# Side-chain swaps in a minibinder against an MmcQ/YjbR family protein

The target is an MmcQ/YjbR family DNA-binding protein from Bacillota, or possibly one domain of it. The site combines a tyrosine-bearing loop, a short helical stretch with a tryptophan, and strands carrying basic side chains. Every structure and binding outcome described here is computed rather than measured.

Target sequence: MTSADWIKEAIQEKAGVEMDFKLEWDAFRFLLFHKMFAMLGYNKEREPILTLKLPPEEGAWYREEYDFITEGYYMNKVHWISIRYEETDQQLLAELMDKSYEHFLRTLTKKQQQQIYELQHGK

Starting binder, 93 residues: SEEEIERRRERIADAVDREIDEHIENPEEFDAYEIYENVRRRDPELAREIIEIGRILNGVEEEYNEEDEDDYYYLLVLPRVERRRERRRRARQ

Each mutant is made from the best design so far, the incumbent, and compared with it. All swaps are in the binder.

## The target's tyrosine loop and its surroundings

The first mutant changes tyrosine 33 to leucine in helix 2. The tyrosine lies against target Met75, Asn76 and Lys77, and its backbone hydrogen-bonds to that of target Tyr74. The swap is predicted to be very harmful, and no reliable pose emerges. Leucine can make the same backbone bond, so the loss probably lies in the broad ring that covers this loop.

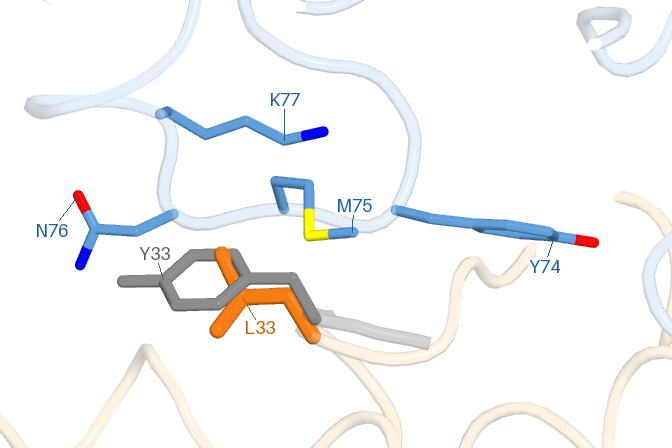
Tyrosine 33 to leucine near target Tyr74, Met75, Asn76 and Lys77, with the old side chain gray, the new one orange and target residues blue. In every panel, a dashed line is a polar contact in that particular model; the text follows the consensus of the predictions, so the two can differ.

Asparagine 58 to arginine replaces a helix 3 residue that hydrogen-bonds to target Arg29. Predicted affinity falls sharply. The complex cannot be modelled with confidence, but a long, positive side chain would plausibly crowd and repel the target's arginine.

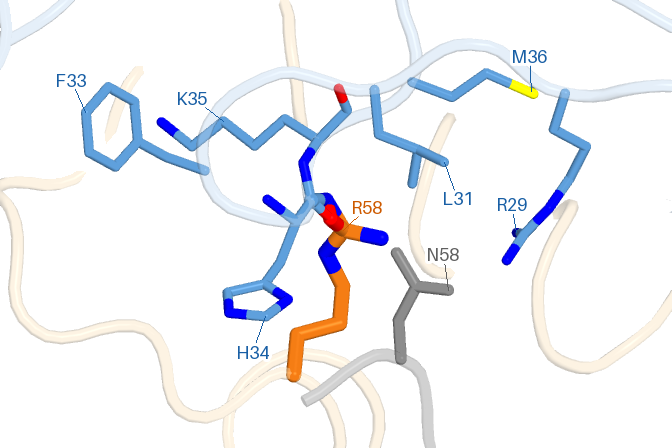
Asparagine 58 to arginine, with target Arg29, His34, Lys35 and Met36.

Two swaps come together in helix 4, tyrosine 73 to leucine and leucine 78 to methionine. The tyrosine hydrogen-bonds to the backbone of target Asn76, while the leucine rests on target Trp25 and Tyr74. This mutant is predicted to bind more weakly, and its placement is uncertain. Losing the hydroxyl or loosening the packing could each be responsible.

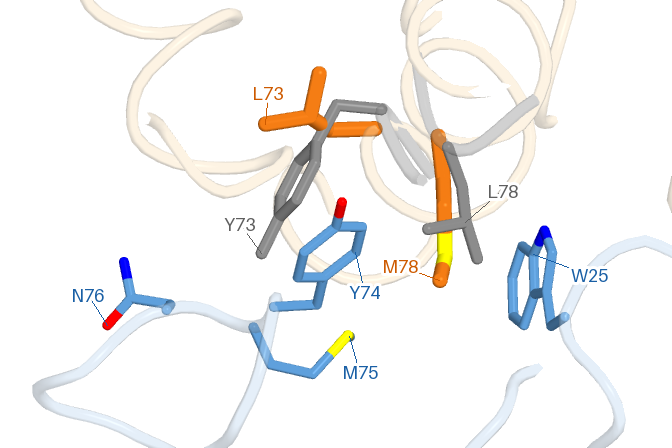
Tyrosine 73 to leucine and leucine 78 to methionine, with target Trp25, Tyr74, Met75 and Asn76.

Glutamate 28 to phenylalanine alters a loop residue that only grazes target Lys44. Predicted affinity rises, and the mutant becomes the incumbent. The ring also hardly reaches Lys44, so direct contact does not explain the gain. Indirect adjustments may: binder Tyr73 gains a hydrogen bond to the backbone of target Tyr74, binder Tyr74 settles against target Arg29, and binder Pro79 meets target Glu24.

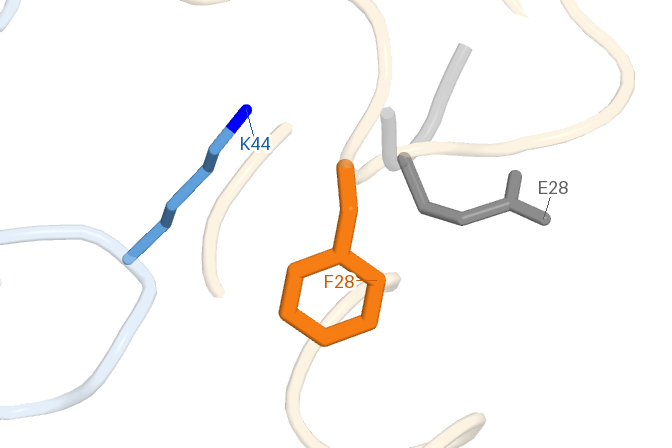
Glutamate 28 to phenylalanine beside target Lys44.

## Helix 4 and the loops along the interface

Leucine 76 to glutamine concerns a helix 4 residue with no lasting target contact. The swap is predicted to be harmful. Glutamine merely brushes target Lys22 and Trp25. Binder Tyr33 gains a hydrogen bond to target Asn76 but loses its backbone bond to target Tyr74, and binder Asp71 loses its bond to target Trp80. The cost seems to come from disturbing other contacts in this pose.

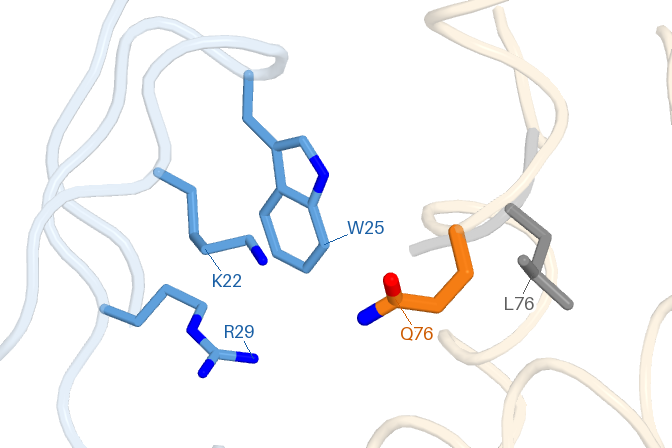
Leucine 76 to glutamine, with target Lys22, Trp25 and Arg29.

In the loop after helix 3, the next mutant changes valine 60 to lysine, at a position resting on target His34. It is predicted to bind far more weakly and has no dependable pose. A likely difficulty is the added positive charge close to target Lys35.

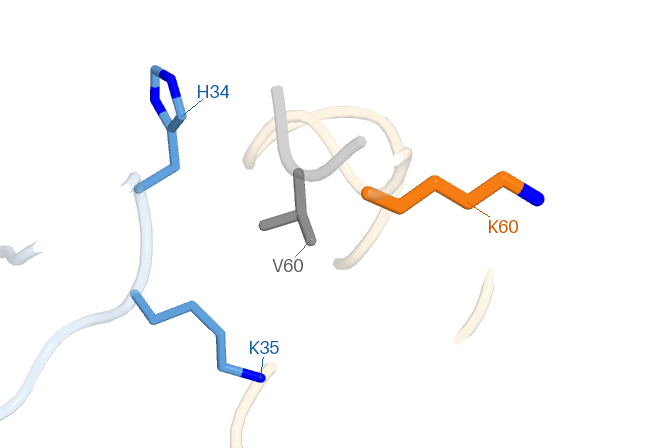
Valine 60 to lysine near target His34 and Lys35.

Aspartate 68 to glutamate lengthens a loop side chain that has no consistent partner on the target. The swap is predicted to be harmless but brings no clear gain, so the incumbent stays. Glutamate does form a salt bridge with target Lys35. Such a pair on a flexible loop may do little more than repay the cost of displacing water.

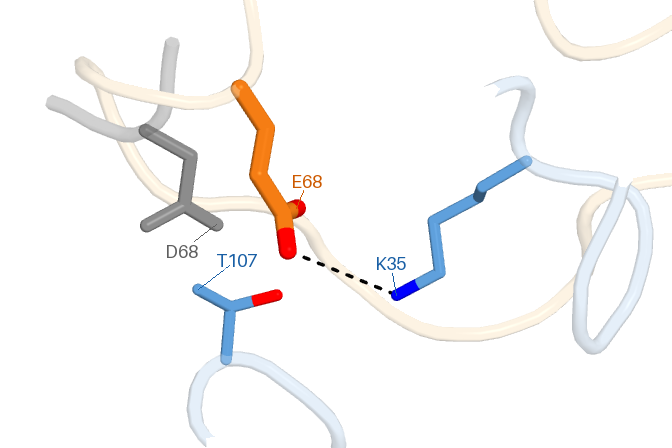
Aspartate 68 to glutamate, with target Lys35 and Thr107.

Aspartate 31 to tyrosine is paired with glutamate 69 to leucine. The aspartate lies against target Tyr74, hydrogen-bonds to its backbone and forms a salt bridge with target Lys77; the glutamate leans on target His79. Predicted affinity falls steeply, and no convincing complex is obtained. Loss of the aspartate's polar contacts is a reasonable suspect, although the leucine may contribute.

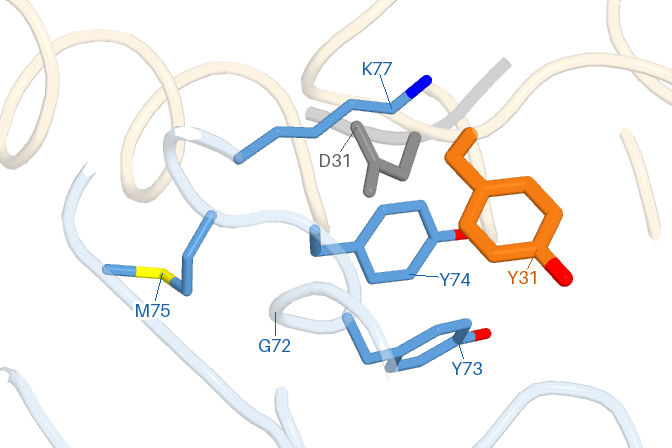
Aspartate 31 to tyrosine, with target Gly72, Tyr73, Tyr74, Met75 and Lys77.

Another mutant combines aspartate 71 to tryptophan with leucine 75 to glutamate. The aspartate pairs with target Lys53, hydrogen-bonds to target Trp80 and packs against both Trp80 and Met75. The leucine sits on target Trp25. Together the swaps are predicted to be very harmful. The new tryptophan lies among target Trp25, Lys35, Met36 and Met75, and the glutamate pairs with target Lys22. These contacts apparently cannot replace the original salt bridge and nonpolar packing, and binder Tyr74 also loses its bond to target Arg29.

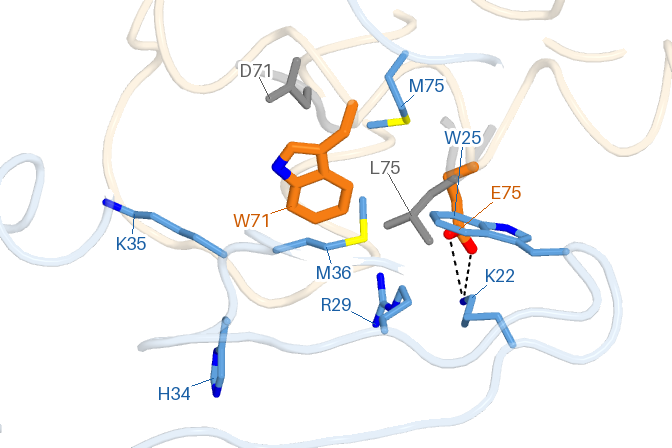
Aspartate 71 to tryptophan and leucine 75 to glutamate, with target Lys22, Trp25, Arg29, Lys35, Met36 and Met75.

Aspartate 31 to isoleucine and aspartate 71 to histidine alter the residues paired with target Lys77 and Lys53, respectively. The mutant is predicted to bind much more weakly, with no trustworthy pose. Neither replacement is negatively charged, which suggests that at least one of these acids matters.

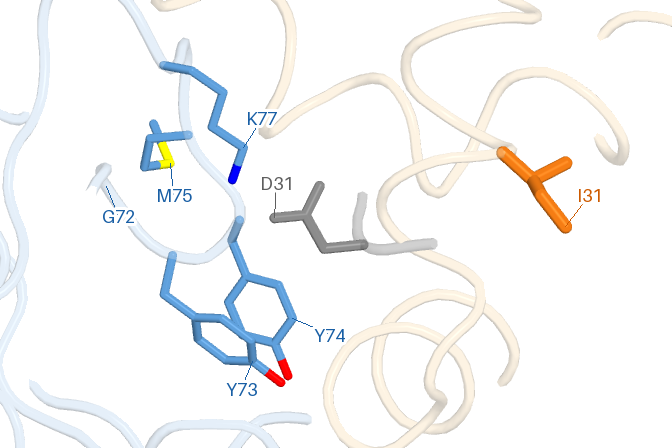
Aspartate 31 to isoleucine, laid onto the incumbent's pose, with target Gly72, Tyr73, Tyr74, Met75 and Lys77.

## The face around target Trp25

Asparagine 65 to aspartate accompanies proline 79 to isoleucine. The asparagine, in a loop, has no steady target contact, while the proline in helix 4 touches target Glu24 and Trp25. The pair is predicted to be helpful and is carried forward. Asp65 stays clear of the target, whereas Ile79 keeps the proline's contacts and adds target Tyr74.

The pose shifts as well. Binder Arg9 now pairs with target Glu24, and binder Asp31 and Tyr33 gain packing on the tyrosine loop. Binder Tyr33 loses its backbone bond, and binder Val60 and Glu62 release target His34 and Lys35. Removing a proline may regularize the helix while supplying a larger nonpolar surface, but neither swap is tested alone.

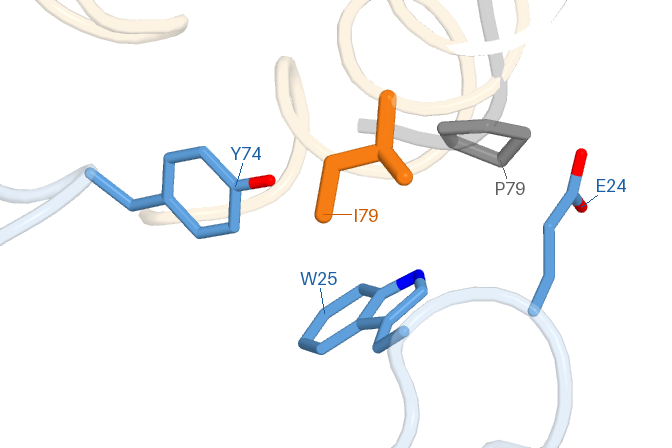
Proline 79 to isoleucine, with target Glu24, Trp25 and Tyr74.

The following mutant carries glutamate 34 to aspartate and isoleucine 79 to methionine. The glutamate lies along target Lys77, and the isoleucine touches target Glu24, Trp25 and Tyr74. A large fall in affinity is predicted. The shorter acid scarcely reaches Lys77, and methionine keeps the aromatic contacts but not Glu24. Binder Asp31 and Tyr33 also lose some packing. Either reduced reach or a more flexible side chain could be loosening the fit.

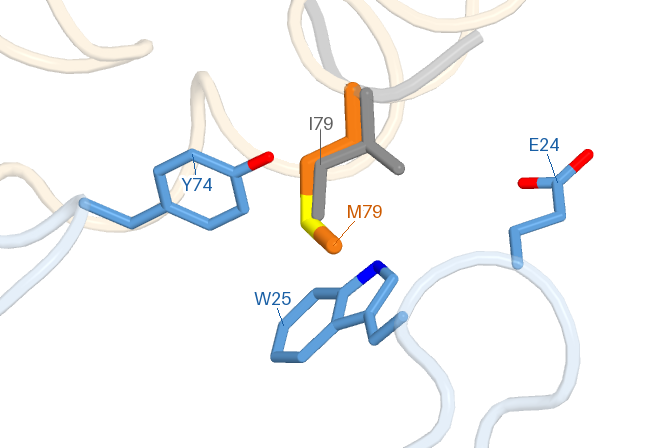
Isoleucine 79 to methionine, with target Glu24, Trp25 and Tyr74.

Leucine 76 to glutamine is tried on the current incumbent, where the leucine lies against target Trp25. Predicted affinity rises, and the swap is retained. Glutamine packs against the same ring, so the contacts offer no clear explanation. Because this swap was predicted to be harmful earlier, its effect appears to depend on the pose, which has since brought position 76 onto the tryptophan.

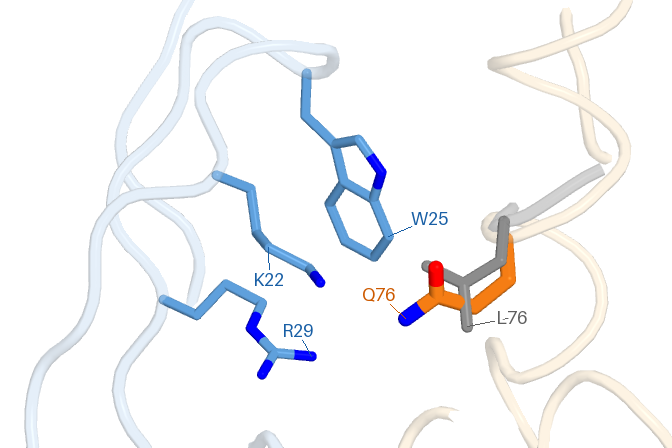
Leucine 76 to glutamine beside target Lys22, Trp25 and Arg29.

Glutamate 34 to leucine comes with leucine 75 to phenylalanine. The glutamate rests on target Lys77, and the original leucine on target Trp25, Tyr74 and Met75. The combination is predicted to bind far more weakly. Both replacements keep those contacts, and phenylalanine also reaches target Met39. However, binder Gln76 leaves target Trp25 and binder Ile79 leaves target Tyr74. The larger ring may displace its neighbours, though removing the charge beside Lys77 could matter too.

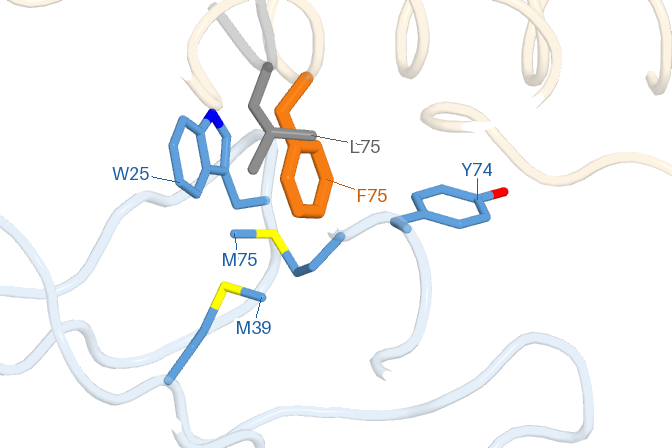
Leucine 75 to phenylalanine, with target Trp25, Met39, Tyr74 and Met75.

Isoleucine 79 to tyrosine, on its own, puts a ring at the position touching target Glu24, Trp25 and Tyr74. It is predicted to be very harmful. Tyrosine still meets both aromatic residues but not Glu24, while binder Glu34 and Glu82 lose their packing on target Lys77 and Tyr74, respectively. The space seems better suited to a compact, branched side chain.

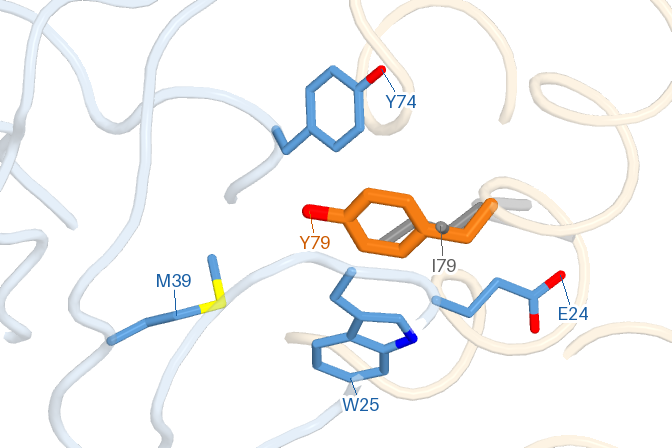
Isoleucine 79 to tyrosine, with target Glu24, Trp25, Met39 and Tyr74.

## The edges near target Glu24 and Lys44

Arginine 9 to histidine in helix 1 is combined with glutamate 52 to arginine in helix 3. The original arginine forms a salt bridge with target Glu24, and the glutamate makes no regular target contact. The mutant is predicted to bind more tightly and takes over as incumbent. Neither new residue holds on to the target, so the benefit is presumably indirect and cannot be assigned to either one.

Binder Asn58 trades target Arg29 for Lys22, and binder Glu69 and Asp70 gain hydrogen bonds to target Asn76 and Trp80, respectively. Binder Gln76 loses its packing on target Trp25, and binder Ile79 its contact with target Glu24.

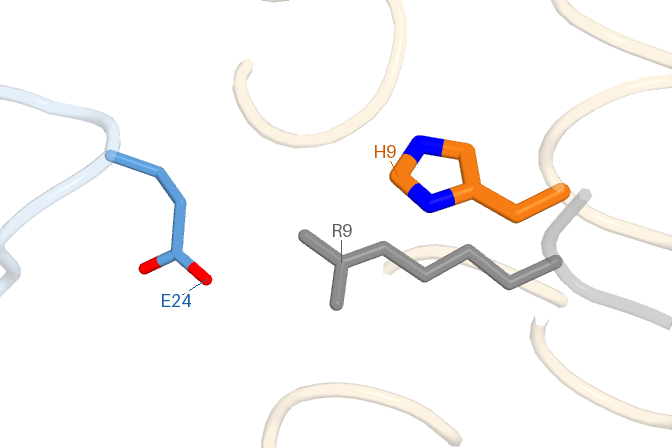
Arginine 9 to histidine near target Glu24.

Phenylalanine 28 to leucine joins aspartate 31 to phenylalanine. The backbone at position 28 hydrogen-bonds to target Lys44. The aspartate packs on target Tyr73 and Tyr74, bonds to the latter's backbone and pairs with target Lys77. Predicted affinity drops a long way. Leu28 keeps the backbone bond and Phe31 keeps the packing, but the aspartate's polar contacts disappear, and binder Tyr33 loses target Tyr74 and Lys77. This points to position 31, although no mutant changes it alone.

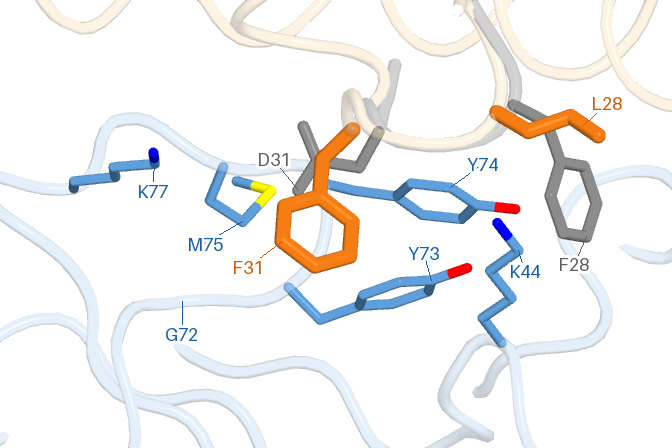
Phenylalanine 28 to leucine and aspartate 31 to phenylalanine, with target Lys44, Tyr73, Tyr74, Met75 and Lys77.

## The complete interface

The best design carries arginine 9 to histidine, glutamate 28 to phenylalanine, glutamate 52 to arginine, asparagine 65 to aspartate, leucine 76 to glutamine and proline 79 to isoleucine. It is predicted to bind far more tightly than the starting binder, and its interface is modelled with confidence.

Final sequence: SEEEIERRHERIADAVDREIDEHIENPFEFDAYEIYENVRRRDPELAREIIRIGRILNGVEEEYDEEDEDDYYYLQVLIRVERRRERRRRARQ

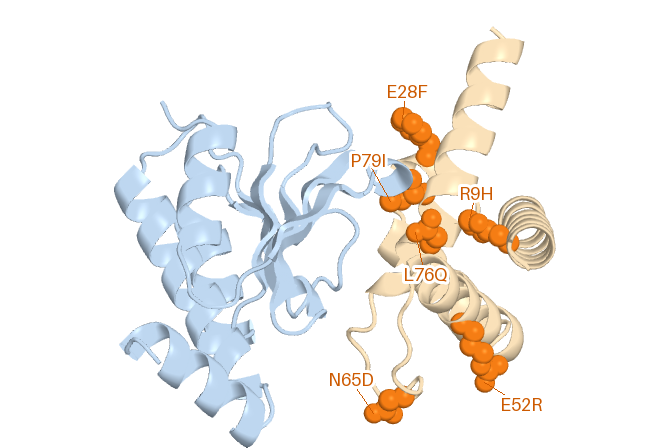
The final complex, with the target pale blue, the binder pale orange and side chains that differ from the start as orange spheres.

Along the target's tyrosine loop, the predictions favor a small acid at binder position 31 and a broad aromatic ring at 33, with glutamate at 34 beside target Lys77. Against target Trp25 and Tyr74, they favor medium-sized aliphatic side chains, binder Leu75 and Ile79. Glutamine at 76 hydrogen-bonds to Trp25 in the final model, but is favored only after the pose shifts.

The binder's tyrosines complete this face: Tyr72 packs on target Trp25, Met36 and Met75, Tyr73 bonds to target Arg29, and Tyr74 bonds to the backbone of target Tyr74. An acid faces target Lys53 and Trp80, initially binder Asp71 and finally Asp70.

The predictions argue against positive charge at binder positions 58 and 60, leucine at 33 and tyrosine at 79. With less certainty, since those swaps come in pairs, they also disfavor replacing the acids at 31, 34 and 71 or putting charge or bulk at 75. Overall they favor close packing around the target's aromatic residues, flanked by well-placed acids, over simply adding salt bridges or larger side chains.